The antibody Fv studied here covers an acidic strand and a neighbouring helix of a putative flagellar FlbD family protein from Bacillota. The helix offers a mix of hydrophobic and charged side chains.

Target: MIKLTKFNSQTNKKGEFVLNAEIIETIEETPDTVITLTNGKKFIVEEAMDEIVRRVMKYRRALHQF

Starting design: VH: QVQLVQSGAEVKKPGSSVKVSCKASGGTINSLSISWVRQAPGQGLEWMGWIYAMLGQKNYAQKFQGRVIITADESSNTAYMELNSLKSEDTAVYYCAKVRIIFYMINLLVHLQYFDIWGQGTMVTVSS VL: DIVLTQTPLSLPVSLGDQASISCRSSQSLDSSDGSRTLHWYLQKPGQSPKLLIYKTSNRASGVPDRFSGSGSGTDFTLKISRVEAEDLGVYFCSQSYGSYSVTFGAGTKLELK

The predicted pose of the binder on its target:
């Protein structure tokens, strides 16, 4: 699980949420950071791509230690 | 804002090597996906290779396999491109550029897209 | 290798003209996931290339709306509705269809008549 921040355009507020890293298919910046899930759903998040990649790699290392 | 500043012009003899530097500011070099592109005088652009040090990934264009070495040094915040066995046809301006990527979670692979930030270029002249 | 063929190689214009530059690919650049993989750069005299259009039709930050990109499959076009002096230079298309296989067109020089 990784913690992320998304912008709610209806309220103009940022909200933290937790995402299962294993259902992430792709991450790209165009220029917004867009996460695409394995079911095709997309999120715009406030974190830069390099920070998300870092969190994903940390999550993967933790799984391999169990 | 990320900026890329390259080392100065170099004059080299055939058979020697050159190592061009690309210093990042406004970001860390390991967090950047950096490509090297060259341009011979009056010619078009030629992609040479790429590095993403955070993932330990790099690739070279087939034409440069065995002659090019691309590295990144976190302590100096600098990427390097070394081209060996220089010939007169290697005379060109060498650019480093930040490339936008798609990261694929399932296989941890990277797909290069487009170059949004370019260094100022480094002229390398190879003459006898 | 994917070859990009730009036409024309030289495009003489008067200021205020409309300009159109073609980039043709040796194979389709349509991706199975719908990703757009054709991009445009402008290199002004004595400068580094700069991103102009990404993913076929998206203008980079600070690029005026007189620039537009379009196309699909193997045929792509960059249009300038009214050429200004600051638009002179060499235009390159590039493709990013393959994971690590970036190639460029030979360039189109936009120059005054």
């Amino acid at each position: 699980m990784i913690k992320l921040t998304k912008f709610n355009s209806q309220t103009n507020k940022k909200g933290e949420f937790v995402l299962n890293a294993e259902i992430i298919e792709t991450i790209e910046e165009t220029p917004d950071t867009v996460i695409t899930l394995t079911n095709g759903k997309k999120f715009i998040v406030e974190e830069a791509m390099d920070e998300i990649v870092r969190r994903v790699m940390k999550y993967r290392r933790a799984l391999h230690q169990f | 804002q990320v900026q890329l500043v390259q080392s100065g012009a170099e004059v080299k003899k055939p058979g020697s090597s050159v190592k061009v530097s690309c210093k990042a500011s406004g970001g860390t070099i390991n967090s950047l996906s950096i490509s090297w592109v060259r341009q011979a005088p009056g010619q078009g652009l030629e992609w040479m290779g790429w590095i993403y040090a955070m993932l330990g990934q790099k690739n070279y264009a087939q034409k440069f396999q065995g002659r090019v070495i691309i590295t990144a040094d976190e302590s100096s915040n600098t990427a390097y491109m070394e081209l060996n066995s220089l010939k007169s046809e290697d005379t060109a301006v060498y650019y480093c550029a930040k490339v936008r990527i798609i990261f694929y979670m399932i296989n941890l692979l990277v797909h290069l897209q487009y170059f949004d930030i370019w260094g100022q270029g480094t002229m390398v002249t190879v003459s006898s | 290798d994917i070859v990009l063929t730009q036409t024309p190689l030289s495009l003489p214009v008067s200021l205020g003209d409309q300009a159109s530059i073609s980039c043709r690919s040796s194979q389709s650049l349509d991706s199975s996931d719908g990703s757009r993989t054709l991009h445009w750069y402008l290199q002004k005299p004595g400068q580094s290339p700069k991103l102009l259009i990404y993913k076929t039709s998206n203008r980079a930050s600070g690029v005026p709306d007189r620039f537009s990109g379009s196309g699909s499959g193997t045929d792509f076009t960059l249009k300038i509705s009214r050429v200004e002096a600051e638009d002179l230079g060499v235009y390159f298309c590039s493709q990013s269809y393959g994971s690590y296989s970036v190639t460029f067109g030979a360039g189109t020089k936009l120059e005054l008549k």

Structures and outcomes alike are computed predictions, not measurements. Numbering is sequential along each chain; binder residues are marked VH or VL, and unmarked residues belong to the target. Each mutant is built on and compared with the reference, the best design so far.

## VH 102 and 106

VH Ile102 packs against Thr26 and Glu28, while VH Ile106 grazes Glu25 and Arg60. Briefly, how do VH I102Y and I106Q affect predicted binding?

They impair it greatly, and no reliable pose emerges. Tyrosine may be too bulky against the strand, though either edit could be responsible.

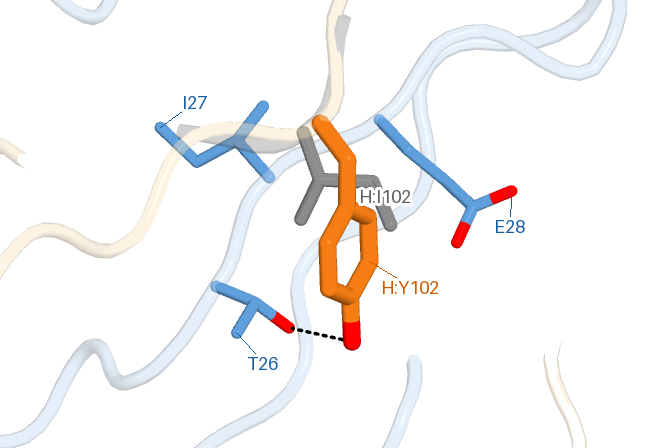
VH I102Y beside Thr26, Ile27 and Glu28, with the old side chain gray, the new one orange and target residues blue. In every panel, a dashed line is a polar contact in that particular model; a bond that most other predictions lack is treated as absent in the text.

## VH 100 and 103

VH Arg100 forms a salt bridge with Glu29. VH Phe103 pairs its backbone with Ile27 and packs against Ile27 and Val53. What are VH R100W and F103S likely to do to binding?

They are predicted to diminish it sharply, leaving the pose uncertain. Serine probably cannot cover the hydrophobic patch, and tryptophan may fit poorly.

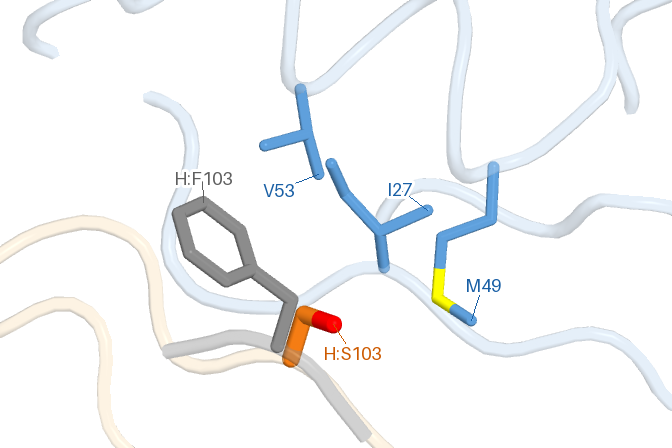
VH F103S near Ile27, Met49 and Val53.

## VH 31 and 55

VH Ser31 hydrogen-bonds to Asp50 and Arg54; VH Leu55 rests on Val53 and Met57. Good or bad for predicted binding: VH S31G with L55F?

Neither, so the reference stays. Glycine loses the hydrogen bonds and phenylalanine keeps only Val53, suggesting some tolerance along this side of the helix.

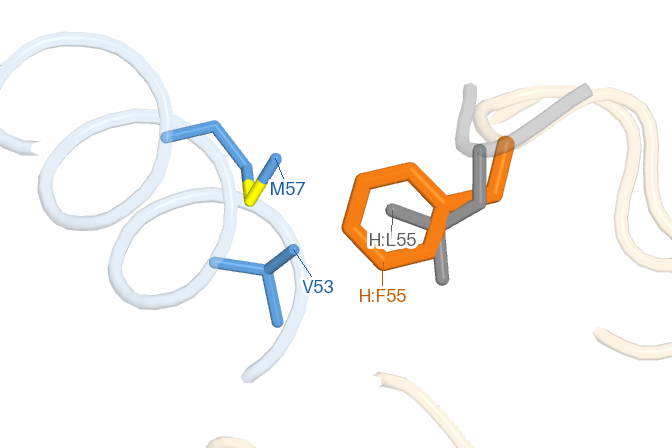
VH L55F beside Val53 and Met57.

## VH 103 and 104

VH Phe103 lies against Ile27 and Val53, and VH Tyr104 against Thr26. With VH F103Y and Y104K, does the mutant gain or lose predicted affinity?

It loses affinity. With no dependable pose, contacts cannot tell us whether the added hydroxyl or the lysine is responsible.

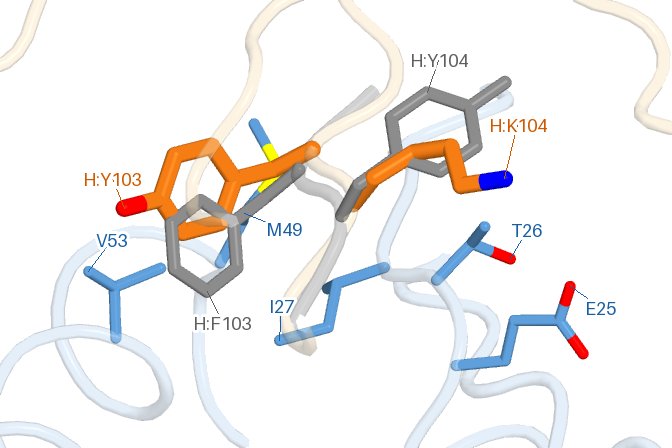
VH F103Y and Y104K near Glu25, Thr26, Ile27 and Val53.

## VH 31 and 103

VH Ser31 bonds to Asp50 and Arg54, while VH Phe103 spans strand and helix. What do VH S31T and F103Y mean for modelled binding?

They impair it, and the pose is again uncertain. Both mutants carrying VH F103Y fall behind, but neither tests it alone.

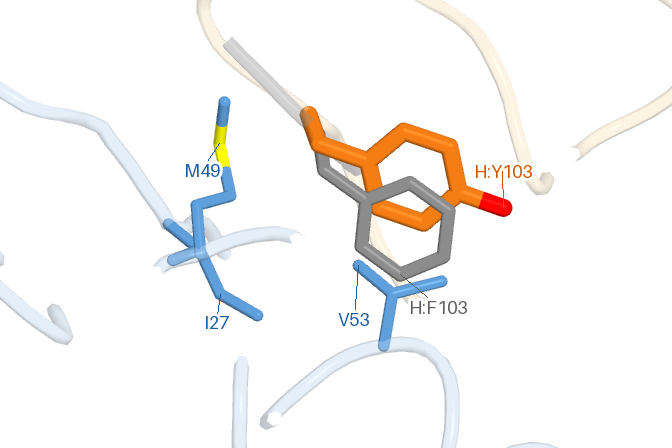
VH F103Y near Ile27, Met49 and Val53.

## VH 104 and VL 54

VH Tyr104 packs on Thr26; the framework residue VL Tyr54 brushes Thr30 and Pro31. What should VH Y104Q and VL Y54T do to binding?

Likely nothing, by the prediction. Glutamine only skims Glu25 and Thr26, and threonine makes no lasting contact, so neither ring seems essential.

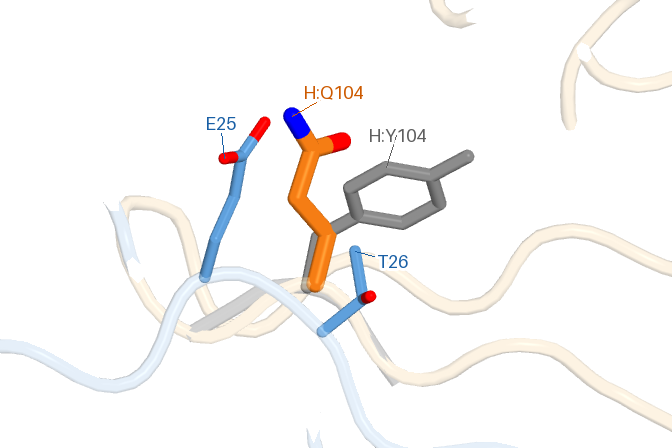
VH Y104Q beside Glu25 and Thr26.

## VH 52 and 54

VH Met54 packs against Asp50 and Val53, which VH Tyr52 touches lightly. Are VH Y52F and M54E good or bad for computed binding?

Bad, and no trustworthy pose results. Glutamate would plausibly repel Asp50 and cover Val53 poorly, although the lost tyrosine hydroxyl may also matter.

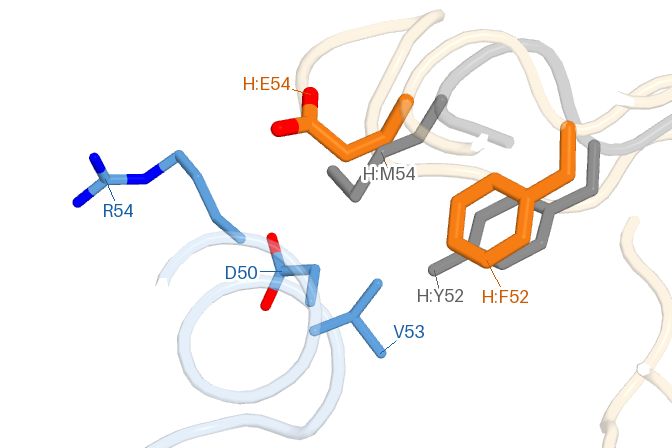
VH M54E and Y52F near Asp50, Val53 and Arg54.

## VH 102 and 114

VH Ile102 sits on Thr26 and Glu28; VH Tyr114 grazes Glu29 and Thr30. Do VH I102S and Y114V raise or lower predicted affinity?

They lower it, leaving the pose unresolved. Both substitutions tried at VH 102 accompany losses, hinting that a medium-sized hydrophobic side chain fits best.

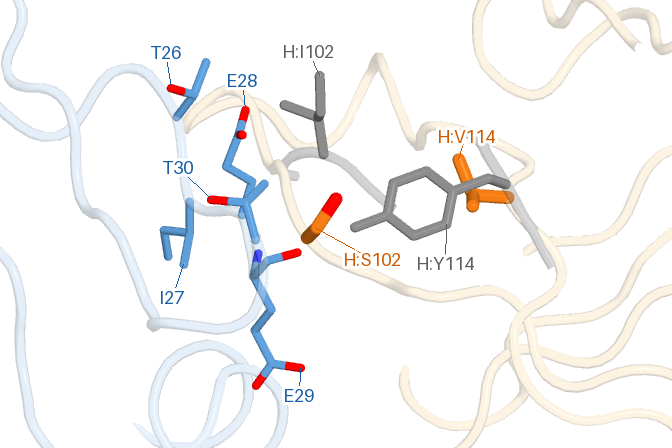
VH I102S and Y114V, overlaid on the reference pose, along Thr26 to Thr30.

## VH 100 and 104

VH Arg100 pairs with the charge of Glu29, and VH Tyr104 covers Thr26. In brief, how does predicted binding respond to VH R100N and Y104N?

It improves, and this mutant becomes the reference. VH Asn100 hydrogen-bonds to the Glu29 backbone, VH Asn104 still packs on Thr26, and VH Ile106 settles against Glu25. VH Ser31 loses its Arg54 bond, and VH Phe103 its Ile27 packing. Shorter side chains may seat the loop better, but the credit cannot be divided.

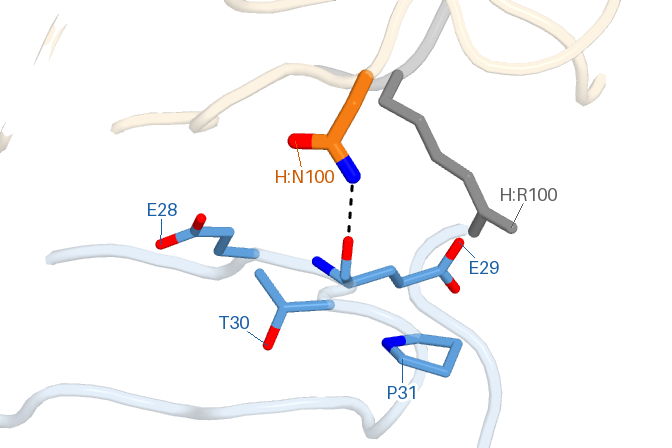
VH R100N beside Glu28, Glu29 and Thr30.

## VH 31 and 106

VH Ser31 now hydrogen-bonds only to Asp50, and VH Ile106 leans on Glu25. What is the likely effect of VH S31I and I106R?

Weaker predicted binding, even though arginine forms a salt bridge with Glu25 and reaches Thr38. VH Ile31 packs on Asp50 without a hydrogen bond, perhaps shielding that charge from water; exposed salt bridges often repay little.

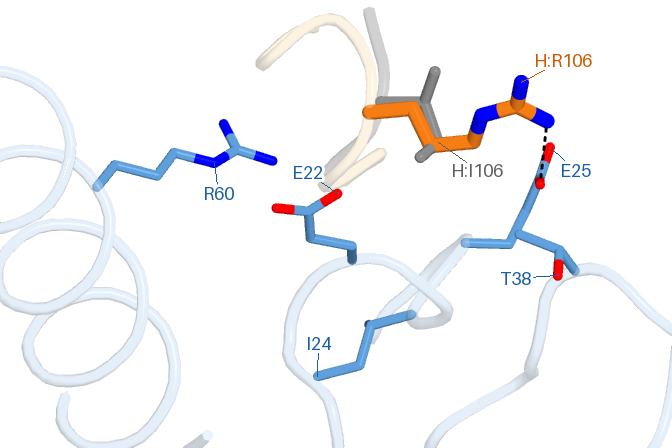
VH I106R near Glu25, Thr38 and Arg60.

## VH 54 and 103

VH Met54 contacts Asp50 and Val53; VH Phe103 packs on Val53 and pairs with the Ile27 backbone. Good or bad for modelled binding: VH M54F with F103I?

Good, and both edits carry forward. VH Phe54 extends its packing to Arg54. VH Ile103 keeps the backbone bond but packs on Met49, while VH Met105 picks up Val53. Together they probably cover the helix more snugly.

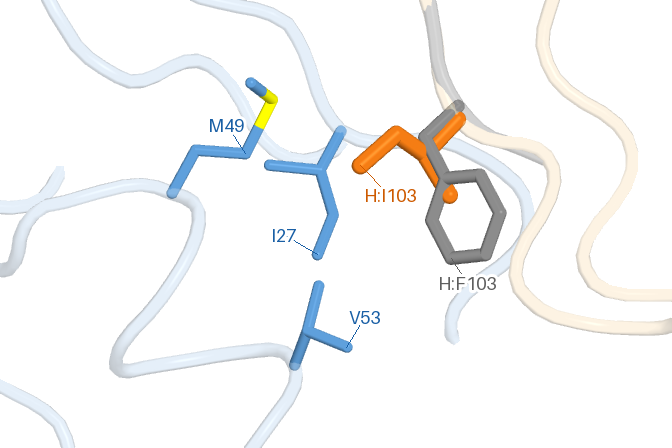
VH F103I among Ile27, Met49 and Val53.

## VH 103 and 109

VH Ile103 packs on Met49, whereas VH Leu109 has no persistent target contact. Does a mutant with VH I103Y and L109S gain or lose predicted affinity?

Neither, so the reference stands. Tyrosine reaches both Met49 and Val53 and keeps the Ile27 bond, while serine makes no steady contact. Tyrosine can apparently fit in this background, though its added packing brings no net gain.

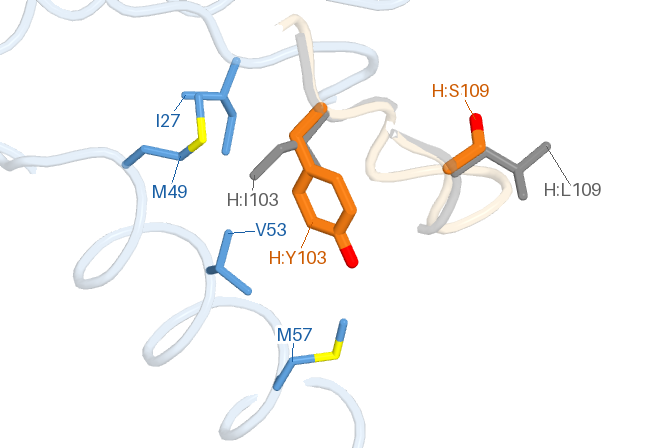
VH I103Y and L109S, with Ile27, Met49, Val53 and Met57.

## VH 52 and 105

VH Tyr52 brushes Met49 and Asp50. VH Met105 nestles among Ile24, Ile27, Val53 and Val56, its backbone bonding to Glu25 and Arg60. Briefly, what of VH Y52I and M105T?

They impair predicted binding. VH Ile52 loses touch with the target. Threonine adds hydrogen bonds to the Ile24 and Glu25 backbone but packs only on Ile27, probably a poor trade in a hydrophobic pocket.

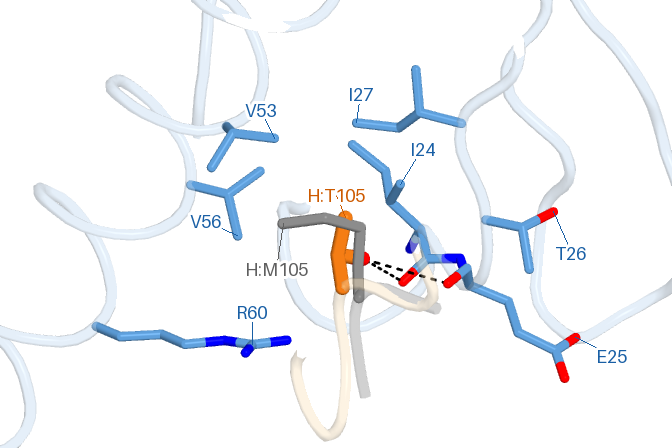
VH M105T among Ile24, Glu25, Ile27, Val53 and Val56.

## VH 103 and VL 35

VH Ile103 rests on Met49; VL Ser35 has no regular contact. What are VH I103Y and VL S35Y likely to do?

They enhance predicted binding, giving a new reference. VH Tyr103 spans Met49 and Val53, VL Tyr35 grazes Thr26, and VH Asn104 regains Thr26 packing lost earlier. Since VH I103Y was neutral alongside L109S, either the VL tyrosine helps or that serine masked a gain.

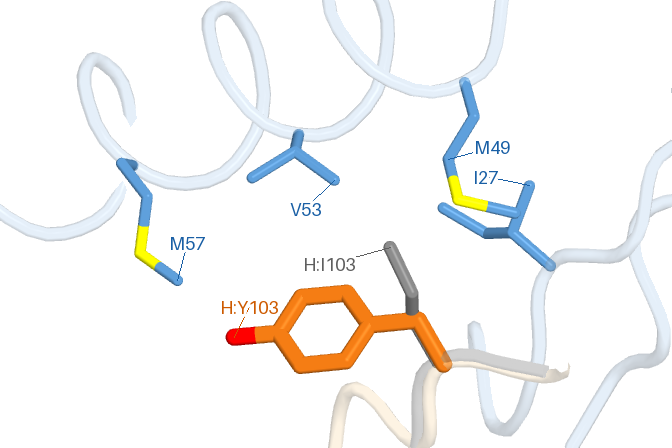
VH I103Y near Ile27, Met49 and Val53.

## VH 103 and 105

VH Tyr103 covers Met49 and Val53, and VH Met105 fills the pocket between strand and helix. Are VH Y103F and M105A good or bad for predicted binding?

Bad. The backbone bonds survive, but phenylalanine loses Met49 and alanine packs only on Ile24, probably leaving the pocket underfilled.

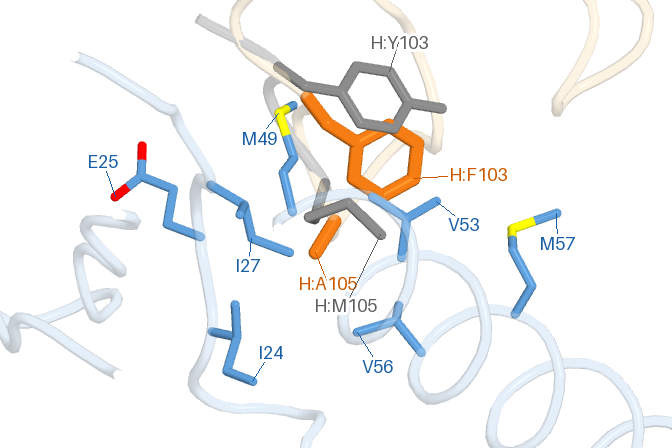
VH M105A and Y103F near Ile24, Ile27, Met49, Val53 and Val56.

## VH 105 and VL 35

VH Met105 reaches from Ile24 across to Val56, while VL Tyr35 skims Thr26. Do VH M105A and VL Y35F gain or lose predicted affinity?

They lose a great deal. Phenylalanine packs on Thr26, but VH Asn104 loses that contact, and alanine again packs only on Ile24. The emptied pocket is the likeliest shared cause, though contacts do not explain the steeper fall.

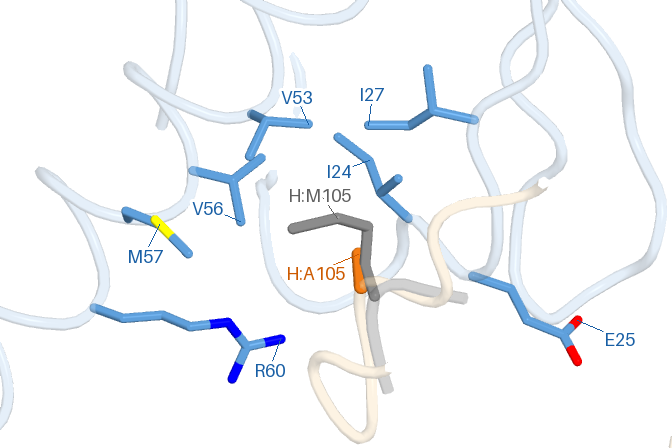
VH M105A among Ile24, Ile27, Val53 and Val56.

## VH 105 and 114

VH Met105 occupies its hydrophobic pocket, and VH Tyr114 lightly touches Glu28, Glu29 and Thr30. In short, how do VH M105V and Y114E affect modelled binding?

Hardly at all, so the reference remains. Valine packs on Ile24, Glu25 and Ile27, perhaps enough to replace methionine. Glutamate sits near the like-charged Glu28, and VH Asn100 loses its Glu29 bond, without an evident net cost.

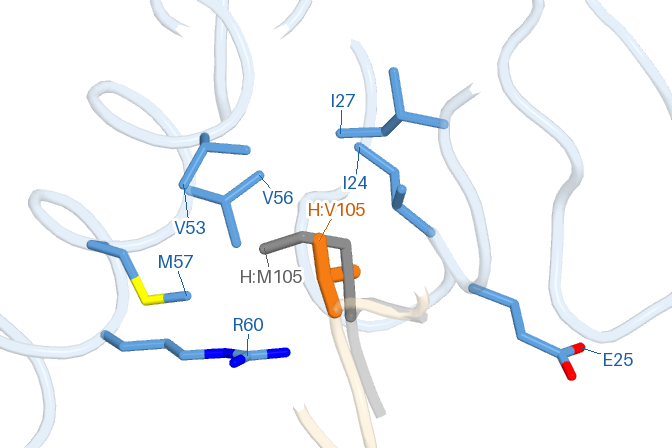
VH M105V among Ile24, Glu25, Ile27 and Val53.

## What the target asks of a binder

The best design carries VH M54F, R100N, F103Y and Y104N with VL S35Y, and is predicted to bind far better than the start.

Final design: VH: QVQLVQSGAEVKKPGSSVKVSCKASGGTINSLSISWVRQAPGQGLEWMGWIYAFLGQKNYAQKFQGRVIITADESSNTAYMELNSLKSEDTAVYYCAKVNIIYNMINLLVHLQYFDIWGQGTMVTVSS VL: DIVLTQTPLSLPVSLGDQASISCRSSQSLDSSDGYRTLHWYLQKPGQSPKLLIYKTSNRASGVPDRFSGSGSGTDFTLKISRVEAEDLGVYFCSQSYGSYSVTFGAGTKLELK

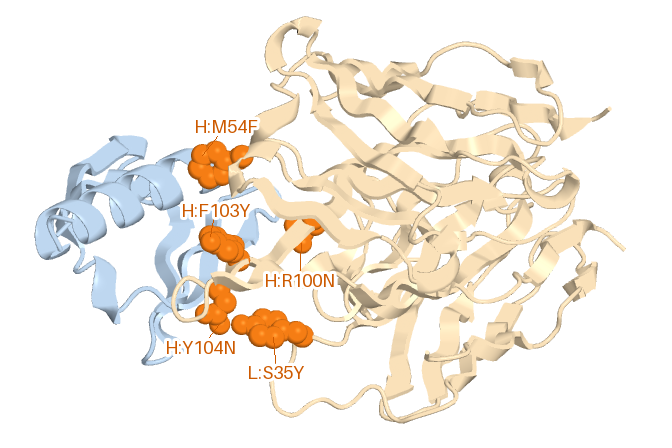
The whole final complex, with the target pale blue, the binder pale orange and changed side chains as orange spheres.

The predictions favor a CDR-H3 that runs along the target strand, with VH 103 and 105 making backbone bonds to Ile27 and Glu25. Hydrophobic side chains anchor it: isoleucine at VH 101 and 102, tyrosine or isoleucine at VH 103 against Met49, and methionine or possibly valine at VH 105. Phenylalanine suits VH 54 on the helix, and asparagines suit VH 100 and 104. VH Ser31 bonds to Asp50, and VL Lys55 pairs with Glu28.

Because every edit had a partner, the cautions are inferences. The predictions disfavor alanine or threonine at VH 105, serine at VH 103, tyrosine or serine at VH 102, and an acid facing Asp50. Despite the acidic strand, they favor close packing and backbone pairing over additional salt bridges.